# Nanobody recognition of a phosphoglycolate phosphatase

The target was phosphoglycolate phosphatase from Gammaproteobacteria.

Target sequence: MNLSNCSAVFFDLDGTLIDSAKDLHFAVNQMLKDLAMAPTNLENIKNWIGNGTLKLVERALTHTNDNTNPDEITLQKAFNLFSNYYRDCVGEYSTLFPGVKELLVELLKNNTKIACITNKPLEFTEFLLQQNMISQFFSVICAGDNVKHKKPNPWPLIHAAESVNVEIKECIMIGDSQHDIAAAKSAGCQVIAVSYGYNHGQDIRQFNPDFVIDSLTELL

Starting nanobody, numbered sequentially along the chain: QVQLVESGGGLVQAGGSLRLSCAASGFTFFFPSMHWYRQAPGKEREWVAAIYSFFDYTHYADSVKGRFTISRDNAKNTVYLQMNSLKPEDTAVYYCNVKLDWGEDDYYNYWGQGTQVTVSA

A model of the two together, with the target as the first chain:
């Protein structure tokens, strides 16, 4: 398959472009340490990513406390601790997945519009894109806190298409989770799922993407 | 409990200026973002501006860029919206908003009661 016939490509960030689980793992374990709770492993972090950082923190607290959900006060304290640690370590352990920069260069060469569609906060999204020297490729960034609705709602995809003046049916979403697939289907946009990302330990194929690839290099 | 209180609204002539304030209490300052929204009669609430906590980013809706400035005073737990070159289409109730969950799910998405801004021709 190739992208030569599409007008825009939309990318998820975490688990699609950037392998960011290690940064989140470090910040979660520092938070847990401050709360006198046992650390968690990286595989748990990968299973909890994708629904925003507040949900990640909630899942970490729940798991380390015999699957007991935290009260609101505890959750807010933990989230503040996590957020400060994450600010200090974001980008430190994360890397681009194979083929990311090569694909972005090819898309730009072909005048294909590029957007980032993530539930991650804008501030961290922009920082990570800049640190990995890929920010210049993105005409639009739809982040968790600058959108009217986040994935799996189709709004960010429709908004991105409007912002670059293309029809949604001429767009392809590339993501790693069921939320990416749901957003794309609701928007009327094709979706390519990557198999290497973070989908809560579930096979991405069972969510019926239009295509599944094992590496972005398959699109070169 | 969490409380957001807007002030500074009022009636102003087109071309005039207003400064809105949002005083925040009952929670910590480690919110990733603070926002202004507005809602004109009979219309959906629309996003106006945001200020972000970690890297001092500010963002604006296209309709207000160059005319509105969002700022924050962490010592006073207060966010401001300086509104210059006001137009009749800026007439709305302006709401302060603080987000923890960064999306439409409002579990920790706090709103103030709003302050009316009316811009006459």
């Amino acid at each position: 398959m190739n992208l030569s016939n599409c007008s825009a490509v939309f990318f998820d960030l975490d688990g699609t472009l950037i392998d960011s689980a290690k940064d989140l793992h470090f910040a979660v374990n520092q938070m847990l340490k401050d709360l006198a709770m046992a650390p968690t492993n990286l595989e748990n972090i990968k299973n909890w990513i994708g629904n925003g950082t507040l949900k990640l923190v909630e899942r970490a607290l729940t798991h380390t406390n015999d699957n007991t959900n935290p009260d609101e006060i505890t959750l807010q304290k933990a989230f503040n601790l996590f957020s400060n640690y994450y600010r200090d370590c974001v980008g430190e352990y994360s890397t681009l997945f194979p083929g990311v920069k090569e694909l972005l260069v090819e898309l730009l060469k072909n005048n294909t519009k590029i957007a980032c569609i993530t539930n991650k906060p804008l501030e961290f999204t922009e920082f990570l894109l800049q640190q990995n020297m890929i920010s210049q490729f993105f005409s639009v960034i739809c982040a968790g806190d600058n959108v009217k609705h986040k994935k799996p709602n189709p709004w960010p995809l429709i908004h991105a298409a409007e912002s670059v003046n293309v029809e949604i049916k001429e767009c392809i979403m590339i993501g790693d989770s069921q939320h990416d697939i749901a957003a794309a289907k609701s928007a009327g946009c094709q979706v390519i799922a990557v198999s290497y990302g973070y989908n809560h330990g579930q096979d991405i194929r069972q969510f019926n993407p239009d295509f599944v690839i094992d590496s972005l290099t398959e699109l070169l | 409990q969490v409380q957001l209180v807007e002030s500074g609204g009022g009636l102003v002539q087109a071309g005039g200026s207003l400064r809105l304030s949002c005083a925040a209490s009952g929670f910590t300052f480690f919110f990733p973002s603070m926002h202004w929204y507005r809602q004109a009669p009979g219309k959906e609430r629309e996003w106006v501006a945001a200020i972000y906590s970690f890297f001092d980013y500010t963002h604006y809706a296209d309709s207000v860029k160059g005319r509105f400035t969002i700022s924050r005073d962490n010592a006073k737990n207060t966010v401001y919206l300086q509104m210059n070159s006001l137009k009749p289409e800026d007439t709305a109730v302006y709401y302060c908003n603080v987000k923890l969950d960064w999306g439409e799910d409002d579990y920790y998405n706090y709103w103030g009661q709003g302050t009316q801004v009316t811009v006459s021709a």

All structures and outcomes here were computed, and none was confirmed by experiment.

## Round 1: p.Phe55Leu

The CDR2 edit p.Phe55Leu was expected to reduce affinity. The binder's Phe55 had rested against target Arg87, Glu123, Phe124 and Phe127, with a backbone hydrogen bond to Glu123. The leucine variant could not be placed reliably on the target. Leucine is hydrophobic but lacks a flat ring, which may have mattered beside two target phenylalanines. The starting sequence remained the working design.

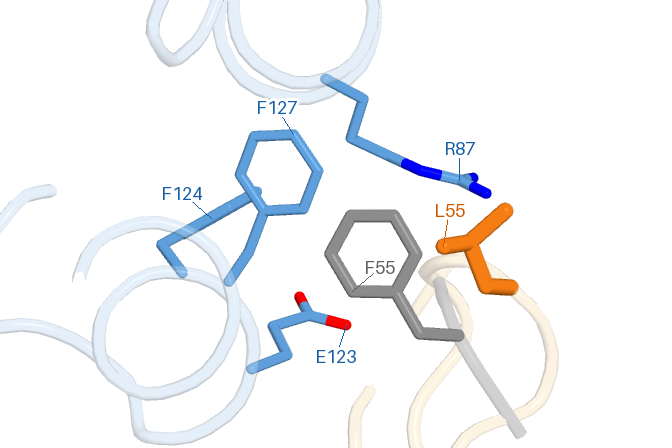
Edit p.Phe55Leu near target Arg87, Glu123, Phe124 and Phe127, with the old side chain gray, the new one orange and target residues blue. Dashes in these pictures mark polar contacts in a single prediction; some don't hold up in repeat predictions, and the text doesn't count them.

## Round 2: p.Phe54Asn

Computed binding went down with p.Phe54Asn, also in CDR2. The binder's Phe54 had packed against target Ser83, Arg87, Glu123 and Phe124, forming backbone hydrogen bonds with Arg87 and Glu123. With asparagine, no dependable binding arrangement emerged. A small polar amide was probably a poor substitute for the ring's broad nonpolar surface, and the edit was dropped.

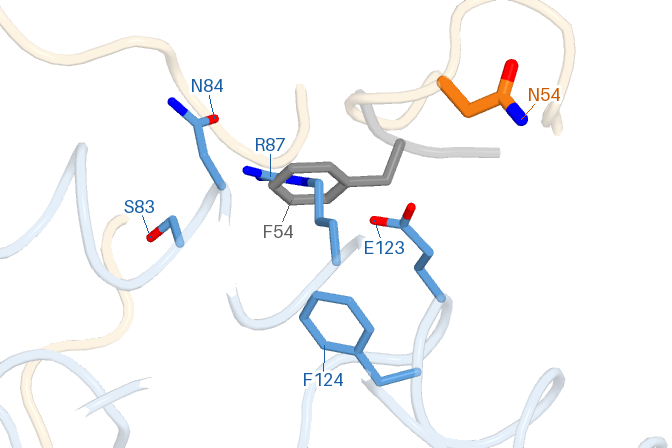
Edit p.Phe54Asn beside target Ser83, Arg87, Glu123 and Phe124.

## Round 3: p.Tyr57Val

With p.Tyr57Val in CDR2, computed binding was essentially unchanged. The tyrosine had lain against target Glu123 and Glu126 and hydrogen-bonded to Gln130, whereas valine only grazed Glu123. These helix contacts apparently contributed little, but the working design kept its tyrosine.

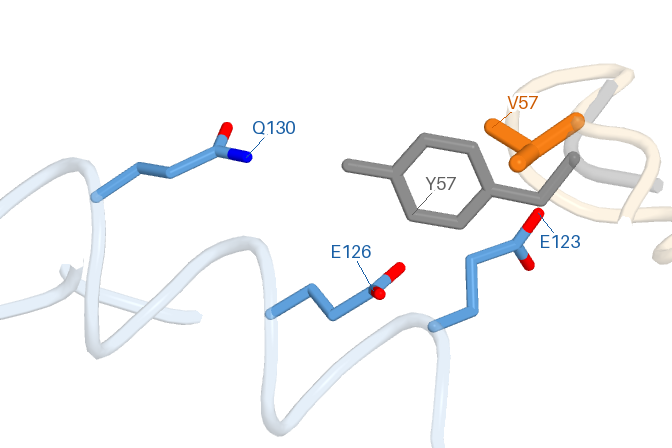
Edit p.Tyr57Val with target Glu123, Glu126 and Gln130.

## Round 4: p.Trp102Arg

The CDR3 edit p.Trp102Arg was expected to enhance affinity. Tryptophan had packed against target Thr53, Phe79, Pro121 and Asp145, while arginine instead formed a salt bridge with the helical Glu72.

Elsewhere, binder Phe29 settled against target Leu54, binder His35 hydrogen-bonded to the backbone of target Asp145, and binder Asp101 met target Lys150. The benefit may have come from the charge pair, this wider rearrangement, or both. The variant became the working design.

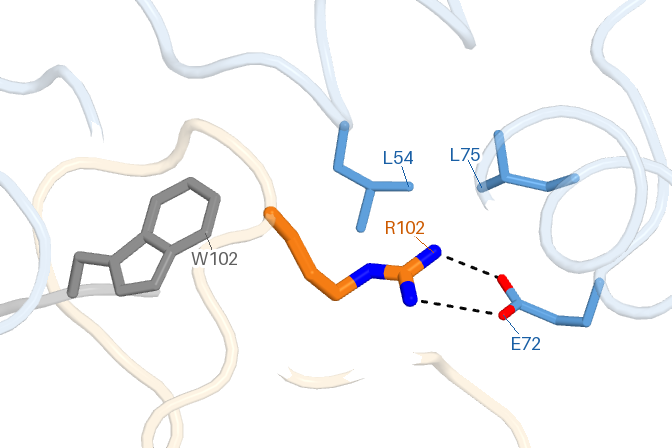
Edit p.Trp102Arg near target Leu54, Glu72 and Leu75, with the old binder overlaid on the new pose.

## Round 5: p.Asp105Glu

The variant carrying p.Asp105Glu in CDR3 was expected to be a stronger binder. Aspartate had only brushed target Lys150 and Pro152. With glutamate, the residue made a backbone-to-backbone hydrogen bond with Lys150, packed against Pro152 and Asn153, and hydrogen-bonded to Asn153. The extra methylene plausibly supplied reach without altering charge.

Binder Thr28 also gained packing against target Gln76. Binder Tyr107 left target His149 and bonded to the backbone of target Asp145, a contact that binder His35 lost. The edit joined p.Trp102Arg in the working design.

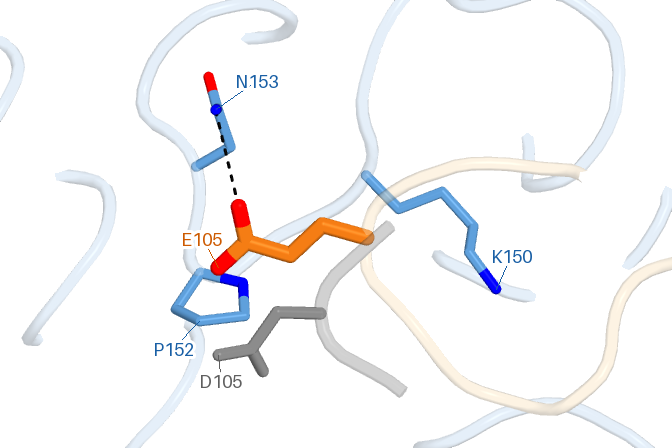
Edit p.Asp105Glu beside target Lys150, Pro152 and Asn153.

## Round 6: p.Phe54Asn

Applied to the updated working design, p.Phe54Asn was expected to reduce affinity sharply. Binder Phe54 had retained its packing and backbone bonds around target Arg87 and Glu123, and its replacement again left the complex without a credible pose. The CDR3 changes evidently could not compensate for this ring, so phenylalanine stayed.

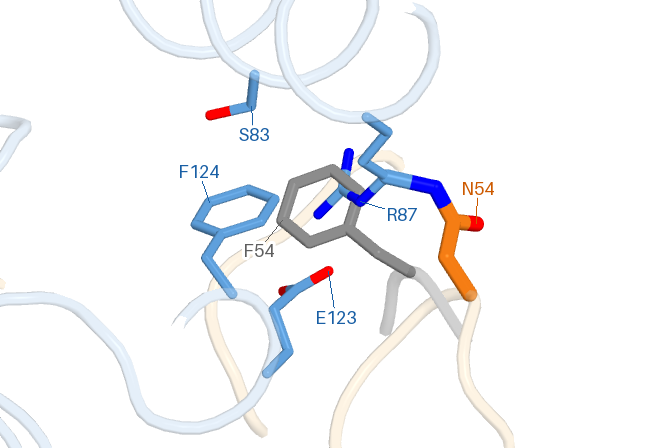
Edit p.Phe54Asn among target Ser83, Arg87, Glu123 and Phe124.

## Round 7: p.Asp106Tyr

Computed binding fell steeply with p.Asp106Tyr in CDR3. Aspartate had hydrogen-bonded to target His149, which tyrosine scarcely reached. Binder Thr28 also lost its packing against target Gln76, and binder Tyr57 its bond to target Gln130. A compact carboxylate seemed better suited than a bulky ring to this loop, where lysines flank the histidine. The edit was discarded.

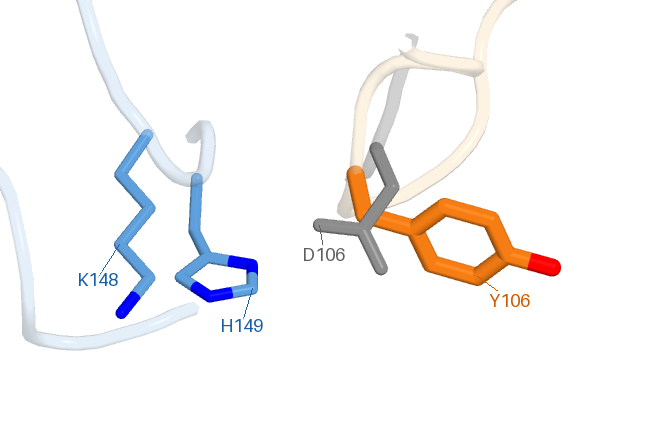
Edit p.Asp106Tyr near target Lys148 and His149.

## Round 8: p.Phe55Tyr

The CDR2 edit p.Phe55Tyr gave what was expected to be a much weaker binder. Tyrosine kept the packing against target Glu123 but lost Arg87, Phe124, Phe127 and the backbone bond. In the shifted pose, binder Tyr52 gained target Asp145, while binder Thr28 parted from target Gln76 and Asn80.

Taken with the leucine result, this suggested that the site preferred a ring without a polar tip, since a hydroxyl needs both room and a bonding partner. Phe55 was retained.

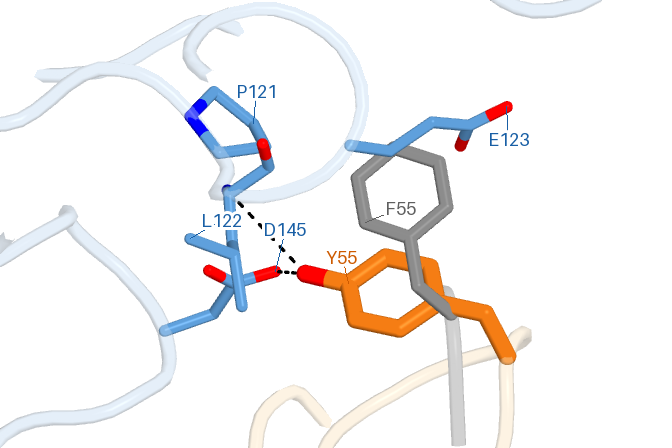
Edit p.Phe55Tyr near target Pro121, Leu122, Glu123 and Asp145, with the old binder superimposed on the new pose.

## Round 9: p.Arg102Glu

A large loss of affinity was expected from p.Arg102Glu in CDR3. The salt bridge to target Glu72 disappeared, and the new glutamate lay against target Leu54 with a backbone hydrogen bond to Lys150. Binder Leu100, Asp101 and Tyr108 gained packing, but binder Thr28, Phe29 and Glu104 lost contacts.

Arginine had now outperformed both a neutral and an acidic residue, consistent with a preference for positive charge near target Glu72. It stayed in the working design.

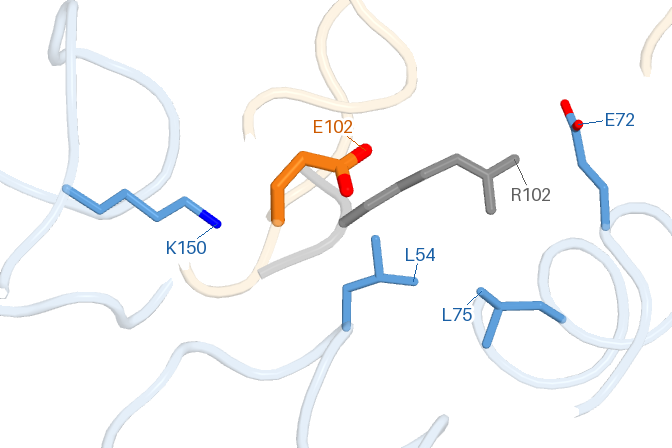
Edit p.Arg102Glu with target Leu54, Glu72, Leu75 and Lys150.

## Round 10: p.Tyr52Phe

With p.Tyr52Phe in CDR2, computed binding went down markedly. Both rings packed against target Leu122 and Glu123, so the local contacts did not explain the result. Farther away, binder Tyr107 lost a hydrogen bond to the backbone of target Gly144. Binder Thr28 exchanged its packing on target Gln76 and its backbone bond to Asn80 for a backbone bond to Gln76. The hydroxyl may have mattered indirectly, and tyrosine was kept.

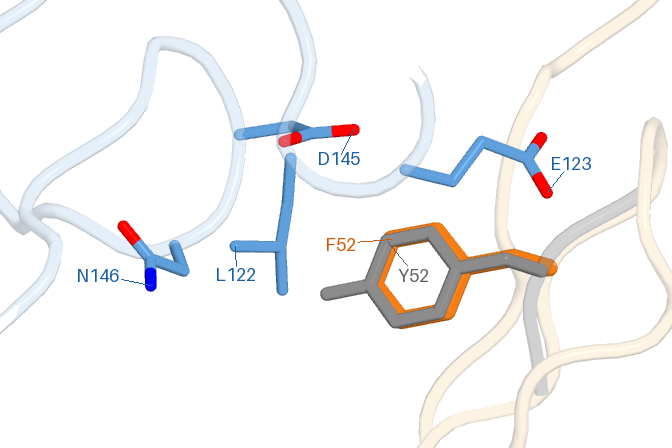
Edit p.Tyr52Phe beside target Leu122, Glu123, Asp145 and Asn146.

## Round 11: p.Gly103Phe

The CDR3 edit p.Gly103Phe was expected to reduce affinity substantially. Glycine had lightly touched target Asn51, Lys55 and Lys150, and phenylalanine found no lasting partner. Binder Asp56, Asp101 and Asp106 gained contacts, while binder Thr28, Phe29 and Tyr57 lost interactions with target Gln76, Leu54 and Gln130, respectively. A side chain here may have disturbed the loop's shape, and the edit was not adopted.

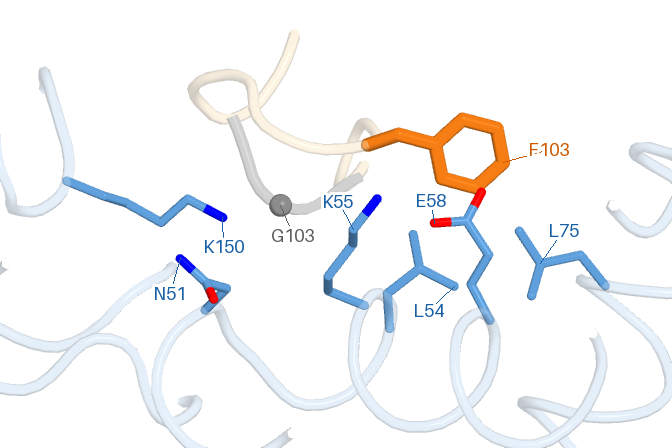
Edit p.Gly103Phe near target Asn51, Leu54, Lys55 and Lys150.

## Round 12: p.Gly103Ser

The p.Gly103Ser variant was expected to be a far weaker binder. Serine merely skimmed target Leu54, Lys55 and Glu58. Binder Tyr52 and Asp106 gained packing, but binder Thr28, Phe29 and Tyr57 lost the same contacts as in the previous round. Because a small polar residue and a large nonpolar one both fared badly, CDR3 probably needed the backbone freedom or minimal size of glycine, which was retained.

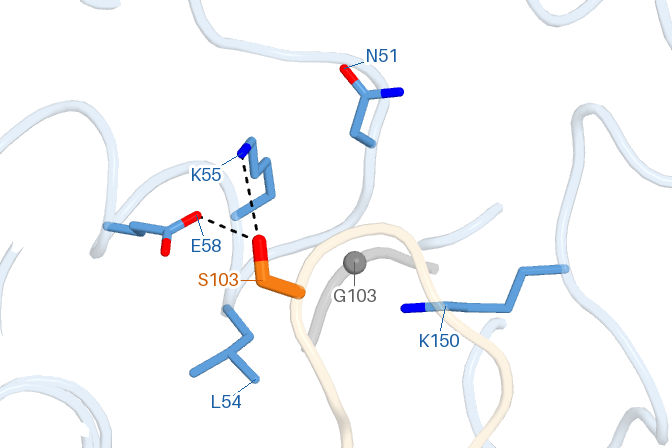
Edit p.Gly103Ser with target Asn51, Leu54, Lys55, Glu58 and Lys150.

## Round 13: p.Leu100Arg

Affinity was expected to decline with p.Leu100Arg in CDR3. Leucine had made only glancing contact with target Leu54, whereas arginine formed a salt bridge with target Glu72. Binder Asp56 gained a backbone bond to target Glu123, but binder Thr28 lost its hold on target Gln76 and Asn80. Since binder Arg102 already paired with Glu72 in the working design, a second arginine may have added little while disturbing the fit. Leucine stayed.

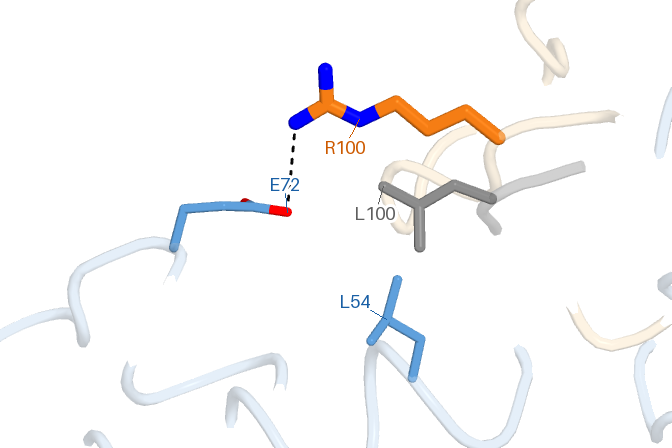
Edit p.Leu100Arg near target Leu54 and Glu72.

## Round 14: p.Phe30Gly

Computed binding rose greatly with p.Phe30Gly in CDR1. Phenylalanine had contributed a backbone hydrogen bond to target Asn80, and glycine only brushed target Phe79. The neighbouring binder Phe31, however, now packed against target Phe79, Ser83 and Phe124. Removing one ring apparently gave the loop the room or flexibility to seat another on these helices.

Binder Thr28 lost its contacts with target Gln76 and Asn80, so these were dispensable in the new pose, although their loss had accompanied earlier declines. This variant became the working design.

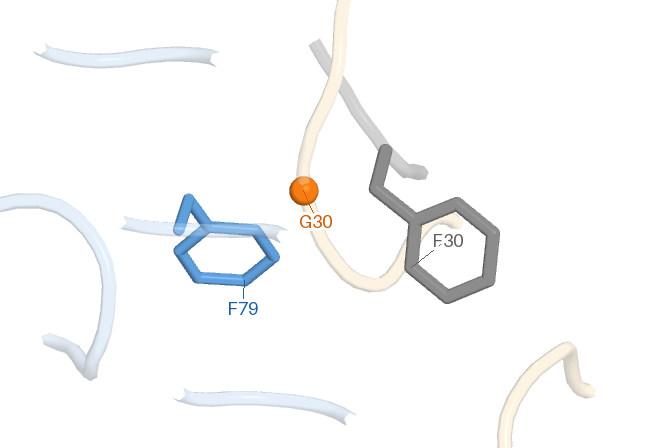
Edit p.Phe30Gly beside target Phe79, with the old binder overlaid on the new pose.

## Round 15: p.Asp101Leu

The CDR3 edit p.Asp101Leu was expected to reduce affinity severely. Aspartate had formed a salt bridge with target Lys150, while leucine only grazed Pro121, Gly144 and Lys150. Binder Asp106 also lost its hydrogen bond and packing with target His149, and added packing by binder Phe54 and Tyr57 did not compensate. The charge pair probably helped hold CDR3 against this target loop, and aspartate was kept.

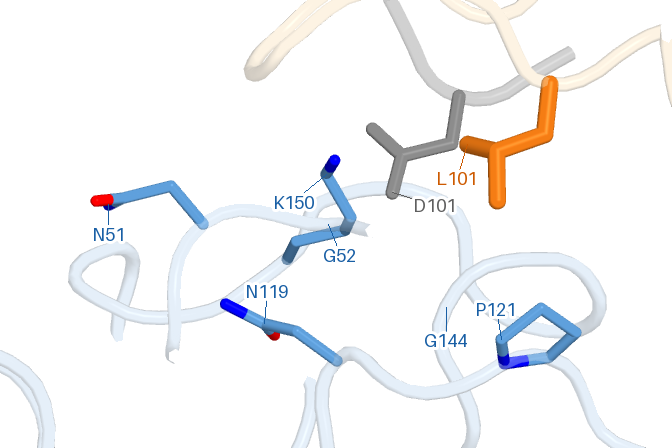
Edit p.Asp101Leu among target Asn119, Pro121, Gly144 and Lys150.

## The final design and the target's preferences

The best design combined p.Trp102Arg, p.Asp105Glu and p.Phe30Gly. Its interface was modelled with confidence, and it was expected to be a much stronger binder than the starting nanobody.

Final sequence: QVQLVESGGGLVQAGGSLRLSCAASGFTFGFPSMHWYRQAPGKEREWVAAIYSFFDYTHYADSVKGRFTISRDNAKNTVYLQMNSLKPEDTAVYYCNVKLDRGEEDYYNYWGQGTQVTVSA

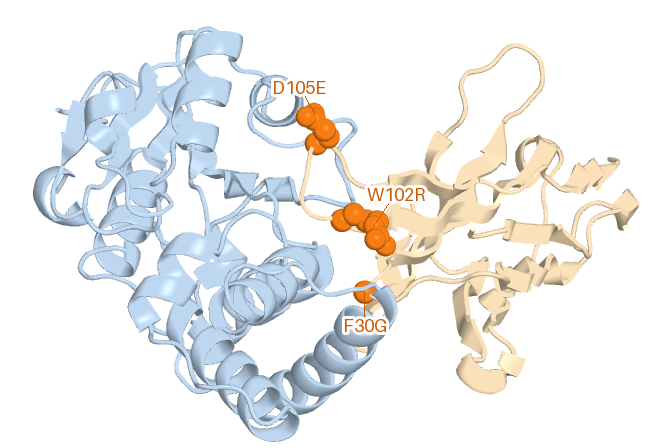
The final complex, with the target pale blue, the binder pale orange and side chains that differ from the start shown as orange spheres.

The predictions favored aromatic packing on the target's helices. Binder Phe54 and Phe55 together covered target Tyr86, Arg87, Val90, Glu123, Phe124 and Phe127, while binder Tyr52, preferred with its hydroxyl, lay against target Leu122 and Glu123. With glycine at binder position 30, Phe29 and Phe31 covered a patch around target Phe79, though neither was tested by substitution.

At the target loop bearing His149 and Lys150, the predictions favored short acidic side chains at binder positions 101 and 106, with glycine at 103. They also preferred arginine at binder position 102 and glutamate at 105. The contacts those two first made were no longer prominent in the final complex, where Arg102 packed against target Leu54, so their exact roles remained uncertain.

Binder position 57 tolerated a smaller residue. The changes to avoid, according to the predictions, were replacing the CDR2 rings at 52, 54 or 55, adding a side chain at 103, removing the acid at 101 or 106, reversing the charge at 102, and placing a second arginine at 100.